# Shaping a minibinder against L-rhamnose mutarotase

The binder covers a mostly helical surface of L-rhamnose mutarotase, where nonpolar side chains lie among charged and polar ones. It is a minibinder of 78 residues, and it meets this surface with its third and fourth helices. All structures and outcomes here are computed rather than measured, so the predicted effects on binding may be mistaken.

Target sequence: MKRFCLALDLRPDPLLQEQYVRYHQHVWPEVQQSLRDAGVQDMEIYKLGDRLFMIMDVSDDFTFERKARMDAGNPKVQEWEAMMGRFQNVSADDDPYSRWQSMDRVFQLDSQSD

Starting binder: GLQEVKEEILALVGKDDAKIKEKIKELLKQLDEDDQKMYDRHLDALAKAGMTKSKVKLYVELVIFDIEMQAKQKAEQQ

Computed backbone of the complex, before any changes:
Amino acid sequence: MKRFCLALDLRPDPLLQEQYVRYHQHVWPEVQQSLRDAGVQDMEIYKLGDRLFMIMDVSDDFTFERKARMDAGNPKVQEWEAMMGRFQNVSADDDPYSRWQSMDRVFQLDSQSD
Amino acid sequence: GLQEVKEEILALVGKDDAKIKEKIKELLKQLDEDDQKMYDRHLDALAKAGMTKSKVKLYVELVIFDIEMQAKQKAEQQ
Repeated sequence: MKRFCLALDLRPDPLLQEQYVRYHQHVWPEVQQSLRDAGVQDMEIYKLGDRLFMIMDVSDDFTFERKARMDAGNPKVQEWEAMMGRFQNVSADDDPYSRWQSMDRVFQLDSQSD
Repeated sequence: GLQEVKEEILALVGKDDAKIKEKIKELLKQLDEDDQKMYDRHLDALAKAGMTKSKVKLYVELVIFDIEMQAKQKAEQQ
């Protein structure tokens, strides 16, 4: 099991942010299944002001490259990610699948876990 | 349709704020009740802050997107 932590900002409009949160109360089943199929075992998203923080626990064979290939062939994921682009503080030219930025781990209490 | 309503609303920016609000409230009737309440709160905030073209455009585009998404989801569940 591997863990990734990622960050992304929402656009600083209160209406956009409230709708973002409401859509995440009922994430489409096809999107949830796509995450499981790619090897995501658990995922949480937290919000502090404009900033989102994602924690992902994934299988040992998971890669972002494989997930991106699977997403590119999944129309429901494509539709969901296009919708998310309306809320996220990203350029229209940015690749929607690379907008989440990986965070560096600066401390781990039990360093035996990699 | 909905794009024509959007253009009608945008044409009123700077001319008739009361009619903008009237047309927006008619659009909101197509959403479920919880979203109507949310959009009403933000409409009040928009009116107080000033109905610029960019703010009205963003607001109306989000309303229309949610109307279309709710209609699509209901059709898929039928």

One stretch of the target presents P14, L15, L16, E18, Q19, R22 and Y23, and another presents K76, E79, M83, R86 and F87. Loops supply R11, D13 and W28. Every edit is made in the binder, and each mutant is built on and compared with the best design so far, called the incumbent.

## Mutant 1

The edits are H42->F/L62->R/Q73->P. H42, in helix 3, rests against target P14 and L15 and hydrogen-bonds to E18. In helix 4, L62 packs against target L15 and L16, while Q73 grazes W28.

With these edits, affinity for the target will probably fall sharply, so the starting design remains the incumbent. The model finds no reliable placement for the mutant. Any of the edits could be responsible: phenylalanine cannot keep the hydrogen bond, arginine brings charge to a nonpolar patch, and proline tends to break helices.

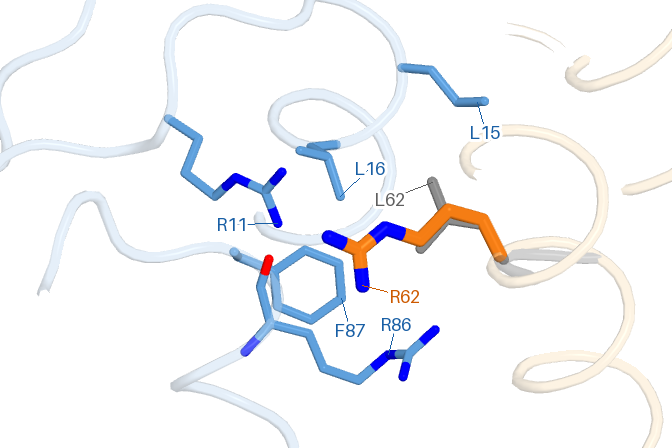
L62->R, with the mutant laid onto the earlier design's pose, near target R11, L15, L16, R86 and F87; in close-ups the old side chain is gray, the new one orange and the target's residues blue. Throughout, dashed lines are the polar contacts of just the one model drawn; some don't hold up in repeat predictions, and the text doesn't count them.

## Mutant 2

In D34->A/Y59->F/D66->F, helix 3 residue D34 only brushes target R22. In helix 4, Y59 lies against target L15, and D66 hydrogen-bonds to Q19 and Y23 while also packing against Y23.

Predicted affinity is similar to the incumbent's, and the edits are dropped. A34 and F59 keep their predecessors' contacts. F66 gives up the hydrogen bonds but packs against target Q19, Y23, M83 and F87. Elsewhere, binder D32 pairs with target R22, binder D35 hydrogen-bonds to target Q19, and binder K72 leans on target E79. These gains may roughly offset the lost bonds.

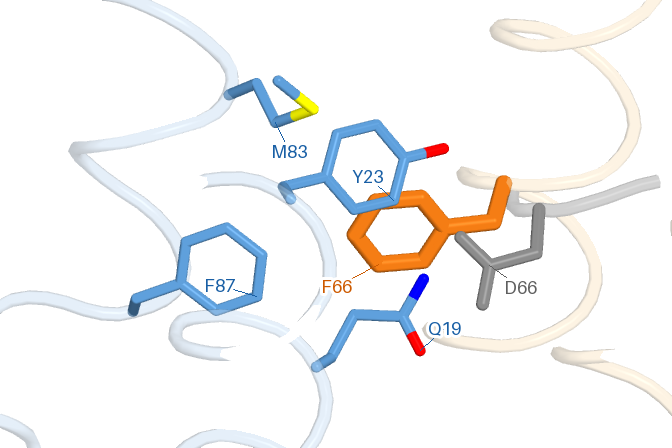
D66->F with target Q19, Y23, M83 and F87.

## Mutant 3

D34->E lengthens the acidic side chain that brushes target R22.

The computed binding call is essentially no change, and the incumbent stays. E34 reaches far enough to pack against R22 and form a salt bridge. That arginine already pairs with binder D35, so another exposed partner may add little.

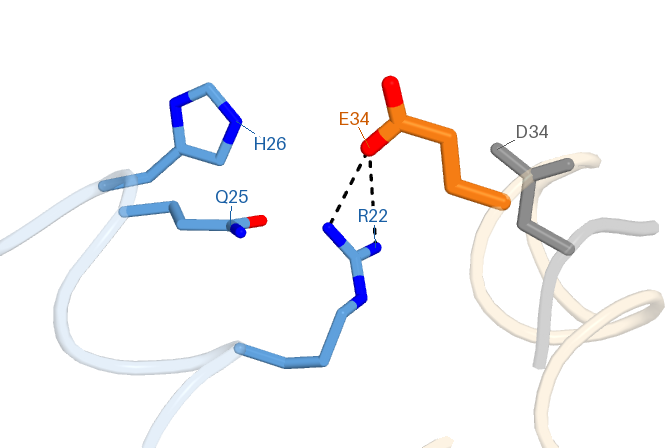
D34->E with target R22, Q25 and H26.

## Mutant 4

The edits are R41->M/Y59->F/D66->E. R41, in helix 3, forms a salt bridge with target E18. Y59 covers target L15, and D66 hydrogen-bonds to target Q19 and Y23.

Affinity will probably stay about where it is, and the edits are not kept. M41 has no lasting target contact, and binder M38 slips off target L15, though F59 still covers it. E66 packs against target Q19 and Y23 and keeps the bond to Y23. The R41 salt bridge seems dispensable, at least in this combination.

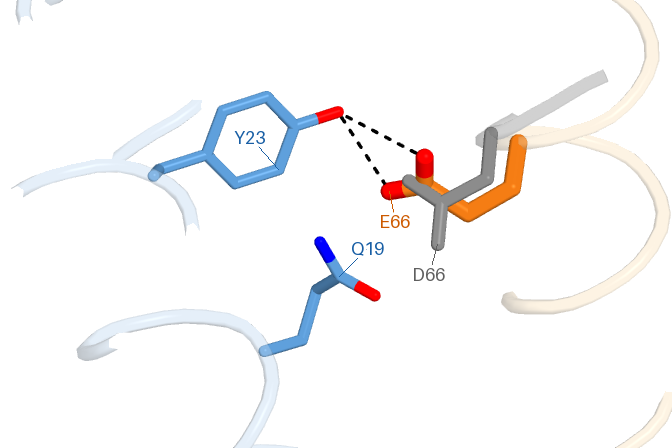
D66->E with target Q19 and Y23.

## Mutant 5

R41->K/H42->Y/F65->M alters both sides of the interface. R41 and H42 engage target E18, and H42 also touches P14 and L15. F65, in helix 4, lies against target M83 and R86.

This mutant has lower predicted affinity than the incumbent and is discarded. It yields no dependable pose. Since even losing the charge at 41 was tolerated in mutant 4, suspicion falls on the bulkier tyrosine at 42 or the loss of the flat ring at 65, though neither is isolated.

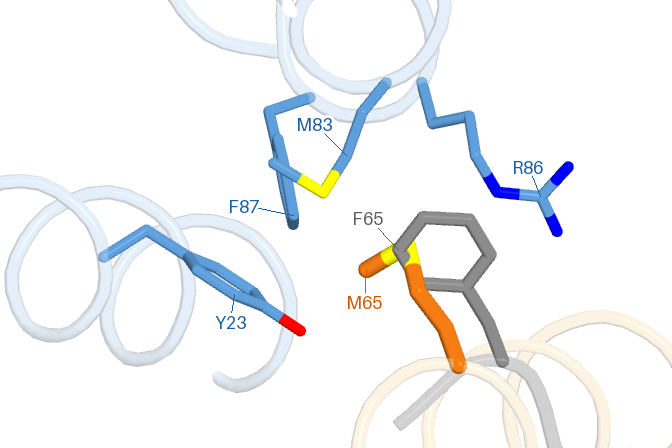
F65->M with target Y23, M83, R86 and F87.

## Mutant 6

The edits are D34->E/T52->S/V63->A. D34 grazes target R22. Neither T52, in the loop between helices 3 and 4, nor V63, in helix 4, has a steady target contact.

The predicted binding call is a large gain, and this mutant becomes the incumbent. None of the new side chains holds a contact with the target, and the only addition is binder D66 packing against target Q19. That hardly explains the result. D34->E alone was neutral, so the smaller residues at 52 and 63, or the combination, may help the binder's helices settle.

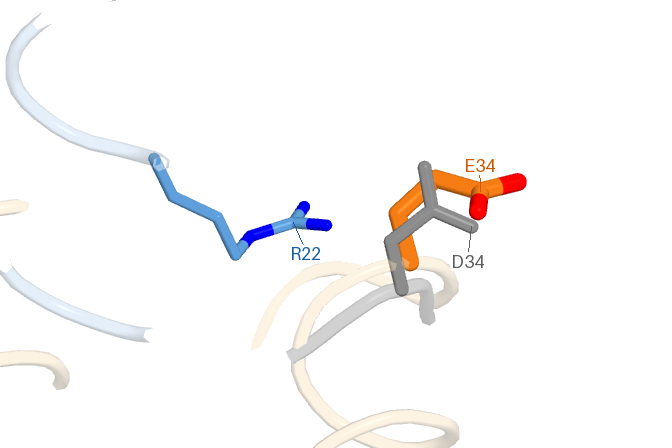
D34->E with target R22.

## Mutant 7

L58->I moves the branch point of a helix 4 side chain that packs against target D13.

Affinity will probably increase, and I58 is carried forward. It keeps D13 and also reaches target L16. Binder M38 now touches target Q19, and binder L62 touches target F87. Meanwhile binder D66 stops packing against Q19, and binder E76 loses its salt bridge to target K76. Isoleucine's shape probably seats the binder more snugly on the nonpolar patch.

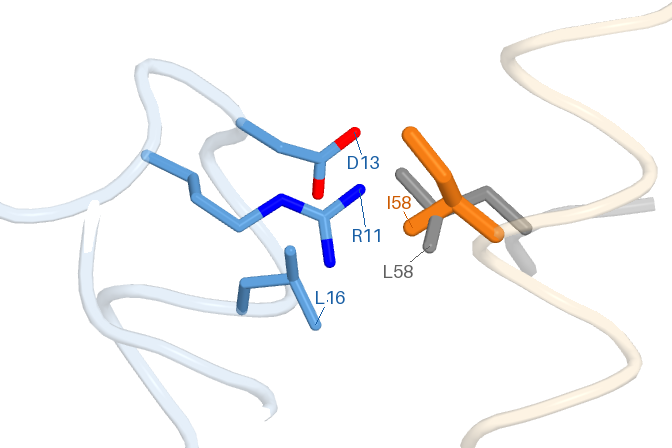
L58->I with target R11, D13 and L16.

## Mutant 8

D17->E/I20->A/A71->K changes two residues in helix 2 and one in helix 4. None has a steady contact with the target.

Predicted affinity is far lower than the incumbent's, so the edits are dropped. The new residues also stay clear of the target, but binder I58 leaves target D13, and binder K72 comes close to the like-charged target K76. These shifts seem small for such a loss. Trimming I20 may hollow the binder's core, or the added lysine may disturb helix 4.

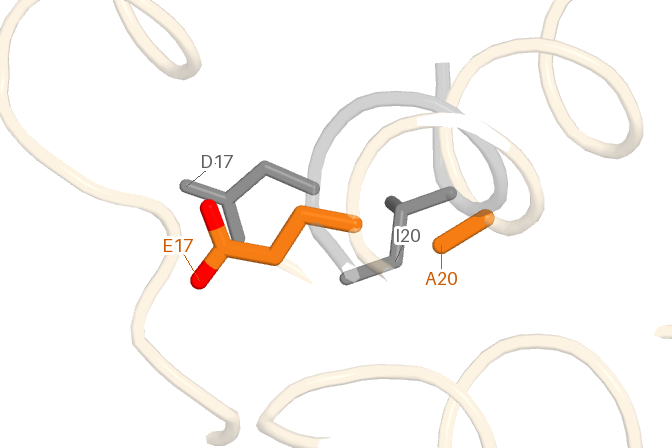
D17->E and I20->A, with no target residue close enough to be drawn.

## Mutant 9

The edits are Y39->L/I58->L/L62->F. Y39, in helix 3, packs against target L15. I58 meets target D13 and L16, and L62 nestles among L15, L16, Q19 and F87.

The computed call is a large loss of binding, and the incumbent stands. The binder adopts a different pose. L39 has no steady partner, and L58 moves to target R86 and F87. F62 lies against target Q19, R22 and Y23, with a backbone hydrogen bond to Y23. Leucine at 58 supported the original pose in earlier designs, so the larger ring at 62 or the lost ring at 39 more likely drives the move.

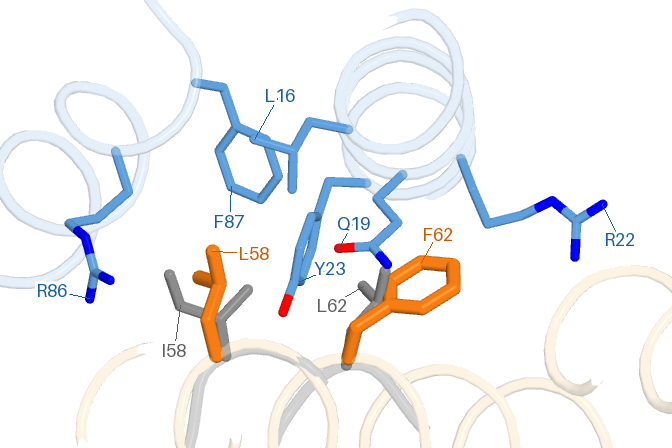
L62->F and I58->L, with the old binder laid onto the new pose, near target L16, Q19, R22, Y23, R86 and F87.

## Mutant 10

In G1->S/A71->K/K72->L, the N-terminal G1 and helix 4 residue A71 have no steady target partners. K72 forms a salt bridge with target E79.

Affinity will probably drop steeply, and the mutant is set aside. No trustworthy pose emerges. Leucine cannot pair with E79, but A71->K also appeared in mutant 8, which fared similarly, so the cause remains open.

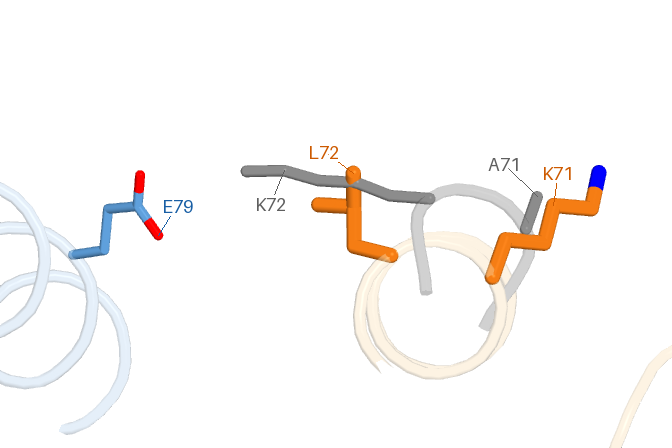
K72->L and A71->K with target E79.

## Mutant 11

G1->S is now made alone, at a terminus with no steady target contact.

Its predicted affinity is lower than the incumbent's, and glycine stays. S1 does not engage the target either, and binder E76 regains its salt bridge to target K76. The contacts do not explain the decline, but this edit may account for part of the loss in mutant 10.

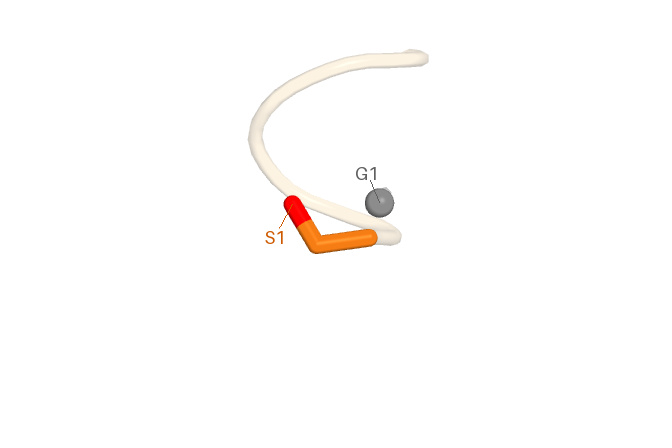
G1->S, with no target residue close enough to be drawn.

## Mutant 12

L28->I/D40->L/A49->E changes one position in helix 2 and two in helix 3. None holds a contact with the target.

The predicted binding call is a gain, and this mutant becomes the incumbent. The new side chains also make no steady target contacts. The benefit may arise within the binder, for example because leucine suits a helix better than aspartate does, but no single edit can be credited.

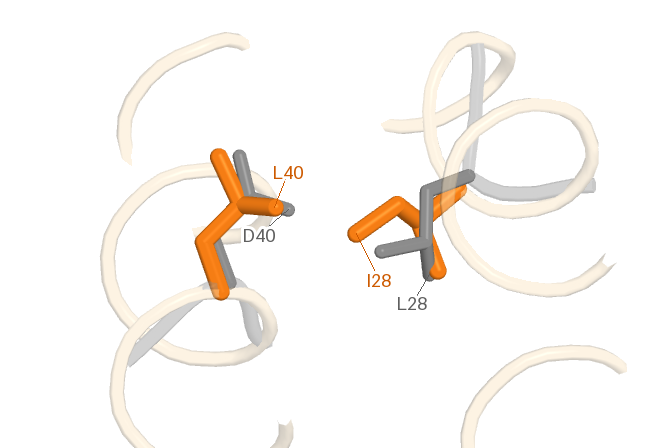
L28->I and D40->L, with no target residue close enough to be drawn.

## Mutant 13

H42->I replaces the histidine that rests on target P14 and L15 and hydrogen-bonds to E18.

Affinity will probably decrease greatly, so histidine is retained. The model cannot place this mutant reliably, as also happened with phenylalanine and tyrosine here, and this time the edit is isolated. Histidine likely suits the site because its compact ring can both pack and bond to E18. Isoleucine and phenylalanine lack the polar group, and tyrosine holds its own farther out.

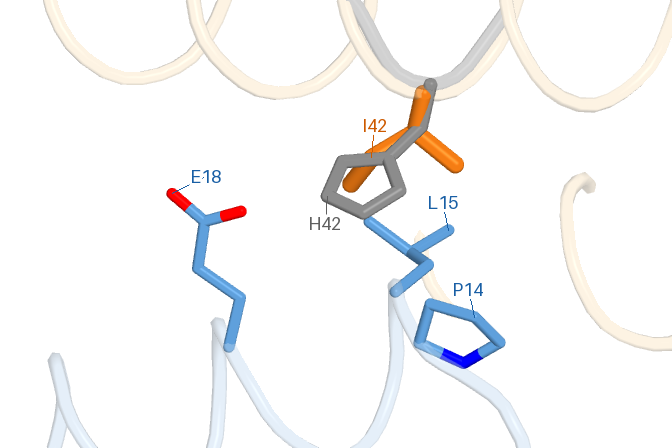
H42->I, with the mutant laid onto the earlier design's pose, near target P14, L15 and E18.

## Mutant 14

The edits are D35->N/Y39->M/K72->Q. D35, in helix 3, forms a salt bridge with target R22, and K72 forms one with target E79. Y39 covers target L15.

Predicted affinity is lower than the incumbent's, and the edits are dropped. N35 merely skims target Q19 and R22, while Q72 keeps a hydrogen bond to E79. M39 still touches target L15, but binder M38 loses it. Weaker charge pairing and looser packing may both contribute.

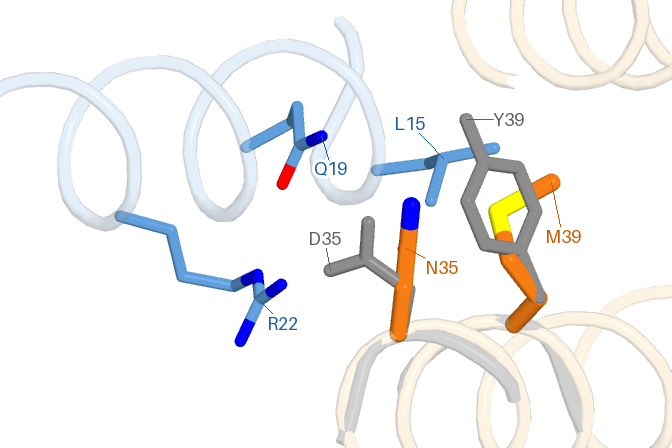
D35->N and Y39->M with target L15, Q19 and R22.

## Mutant 15

L62->A/F65->L/D66->L changes the middle of helix 4. L62 packs against target L15, L16, Q19 and F87, and F65 against M83 and R86. D66 hydrogen-bonds to target Q19 and Y23.

The computed call is a large loss of binding, leaving the incumbent in place. A62 only skims target L16, Q19 and R86, L65 keeps R86 but loses M83, and L66 packs against Q19 and Y23 without bonding. Binder D32 and K55 gain salt bridges to target R22 and D13, respectively, while binder K72 nears the like-charged target K76. Mutant 2 tolerated a nonpolar residue at 66, so thinner packing at 62 and 65 is the likelier cause.

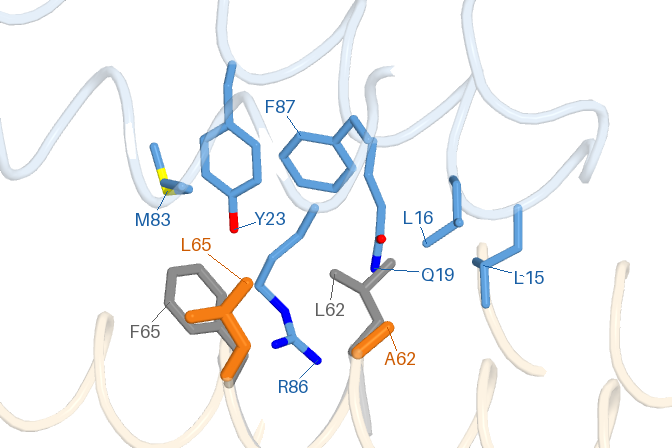
L62->A and F65->L with target L15, L16, Q19, Y23, M83, R86 and F87.

## Mutant 16

E76->V replaces a glutamate near the end of helix 4 that forms a salt bridge with target K76.

Affinity will probably stay about the same, and the incumbent is kept. V76 has no lasting target contact. The salt bridge has come and gone in earlier mutants, and it probably contributes little at this exposed edge.

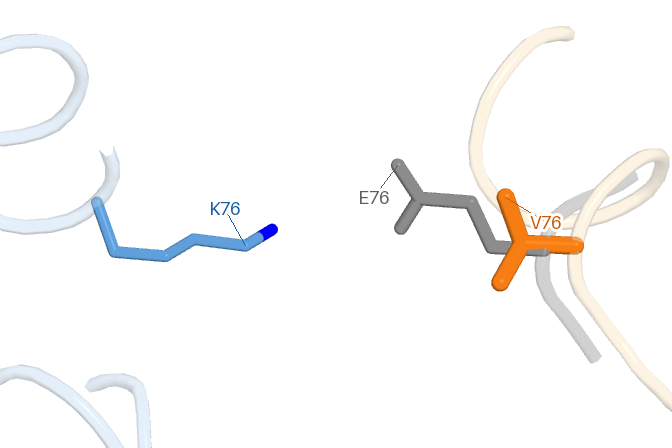
E76->V with target K76.

## The final design

The best design is mutant 12, which carries L28->I/D34->E/D40->L/A49->E/T52->S/L58->I/V63->A. Its predicted binding is far better than that of the starting design, and its interface is modelled with confidence. Among the edited residues, only I58 steadily touches the target, at L16.

Final binder: GLQEVKEEILALVGKDDAKIKEKIKELIKQLDEEDQKMYLRHLDALAKEGMSKSKVKIYVELAIFDIEMQAKQKAEQQ

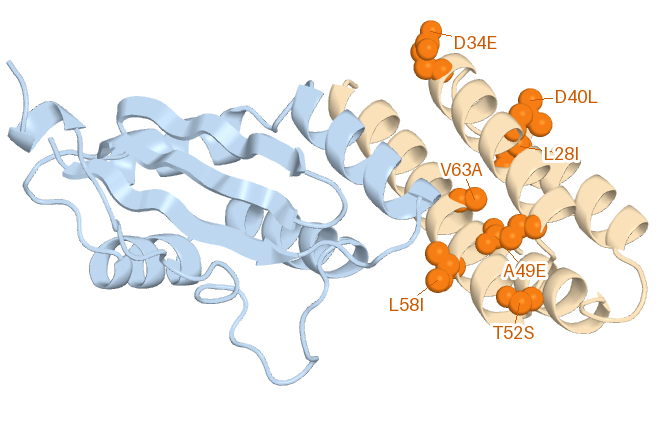
The whole final complex, with the target pale blue, the binder pale orange and side chains that differ from the start as orange spheres.

## What this target wants from a binder

The predictions favor close nonpolar packing around target L15 and L16, supplied by binder M38, Y39, I58, Y59 and L62. Isoleucine is preferred to leucine at 58, and phenylalanine appears acceptable at 59. A medium-sized aliphatic side chain seems best at 62, since mutants with alanine, phenylalanine or arginine there all fare far worse, though always alongside other edits. Binder F65 extends the packing to target M83 and R86, and binder M69 to target W28.

The clearest polar preference is histidine at binder position 42, facing target P14, L15 and E18. The predictions also lean toward an acid at 35 opposite target R22 and a base at 72 opposite target E79. Position 66 appears to accept aspartate, glutamate or phenylalanine, and salt bridges from 34, 41 and 76 seem to matter little.

The models argue against replacing H42, shrinking L62 and F65 together, or putting serine at position 1, and they cast suspicion on lysine at 71 and proline in helix 4. They also favor attention to the binder's own framework, because edits away from the interface accompany both large predicted gains and large predicted losses.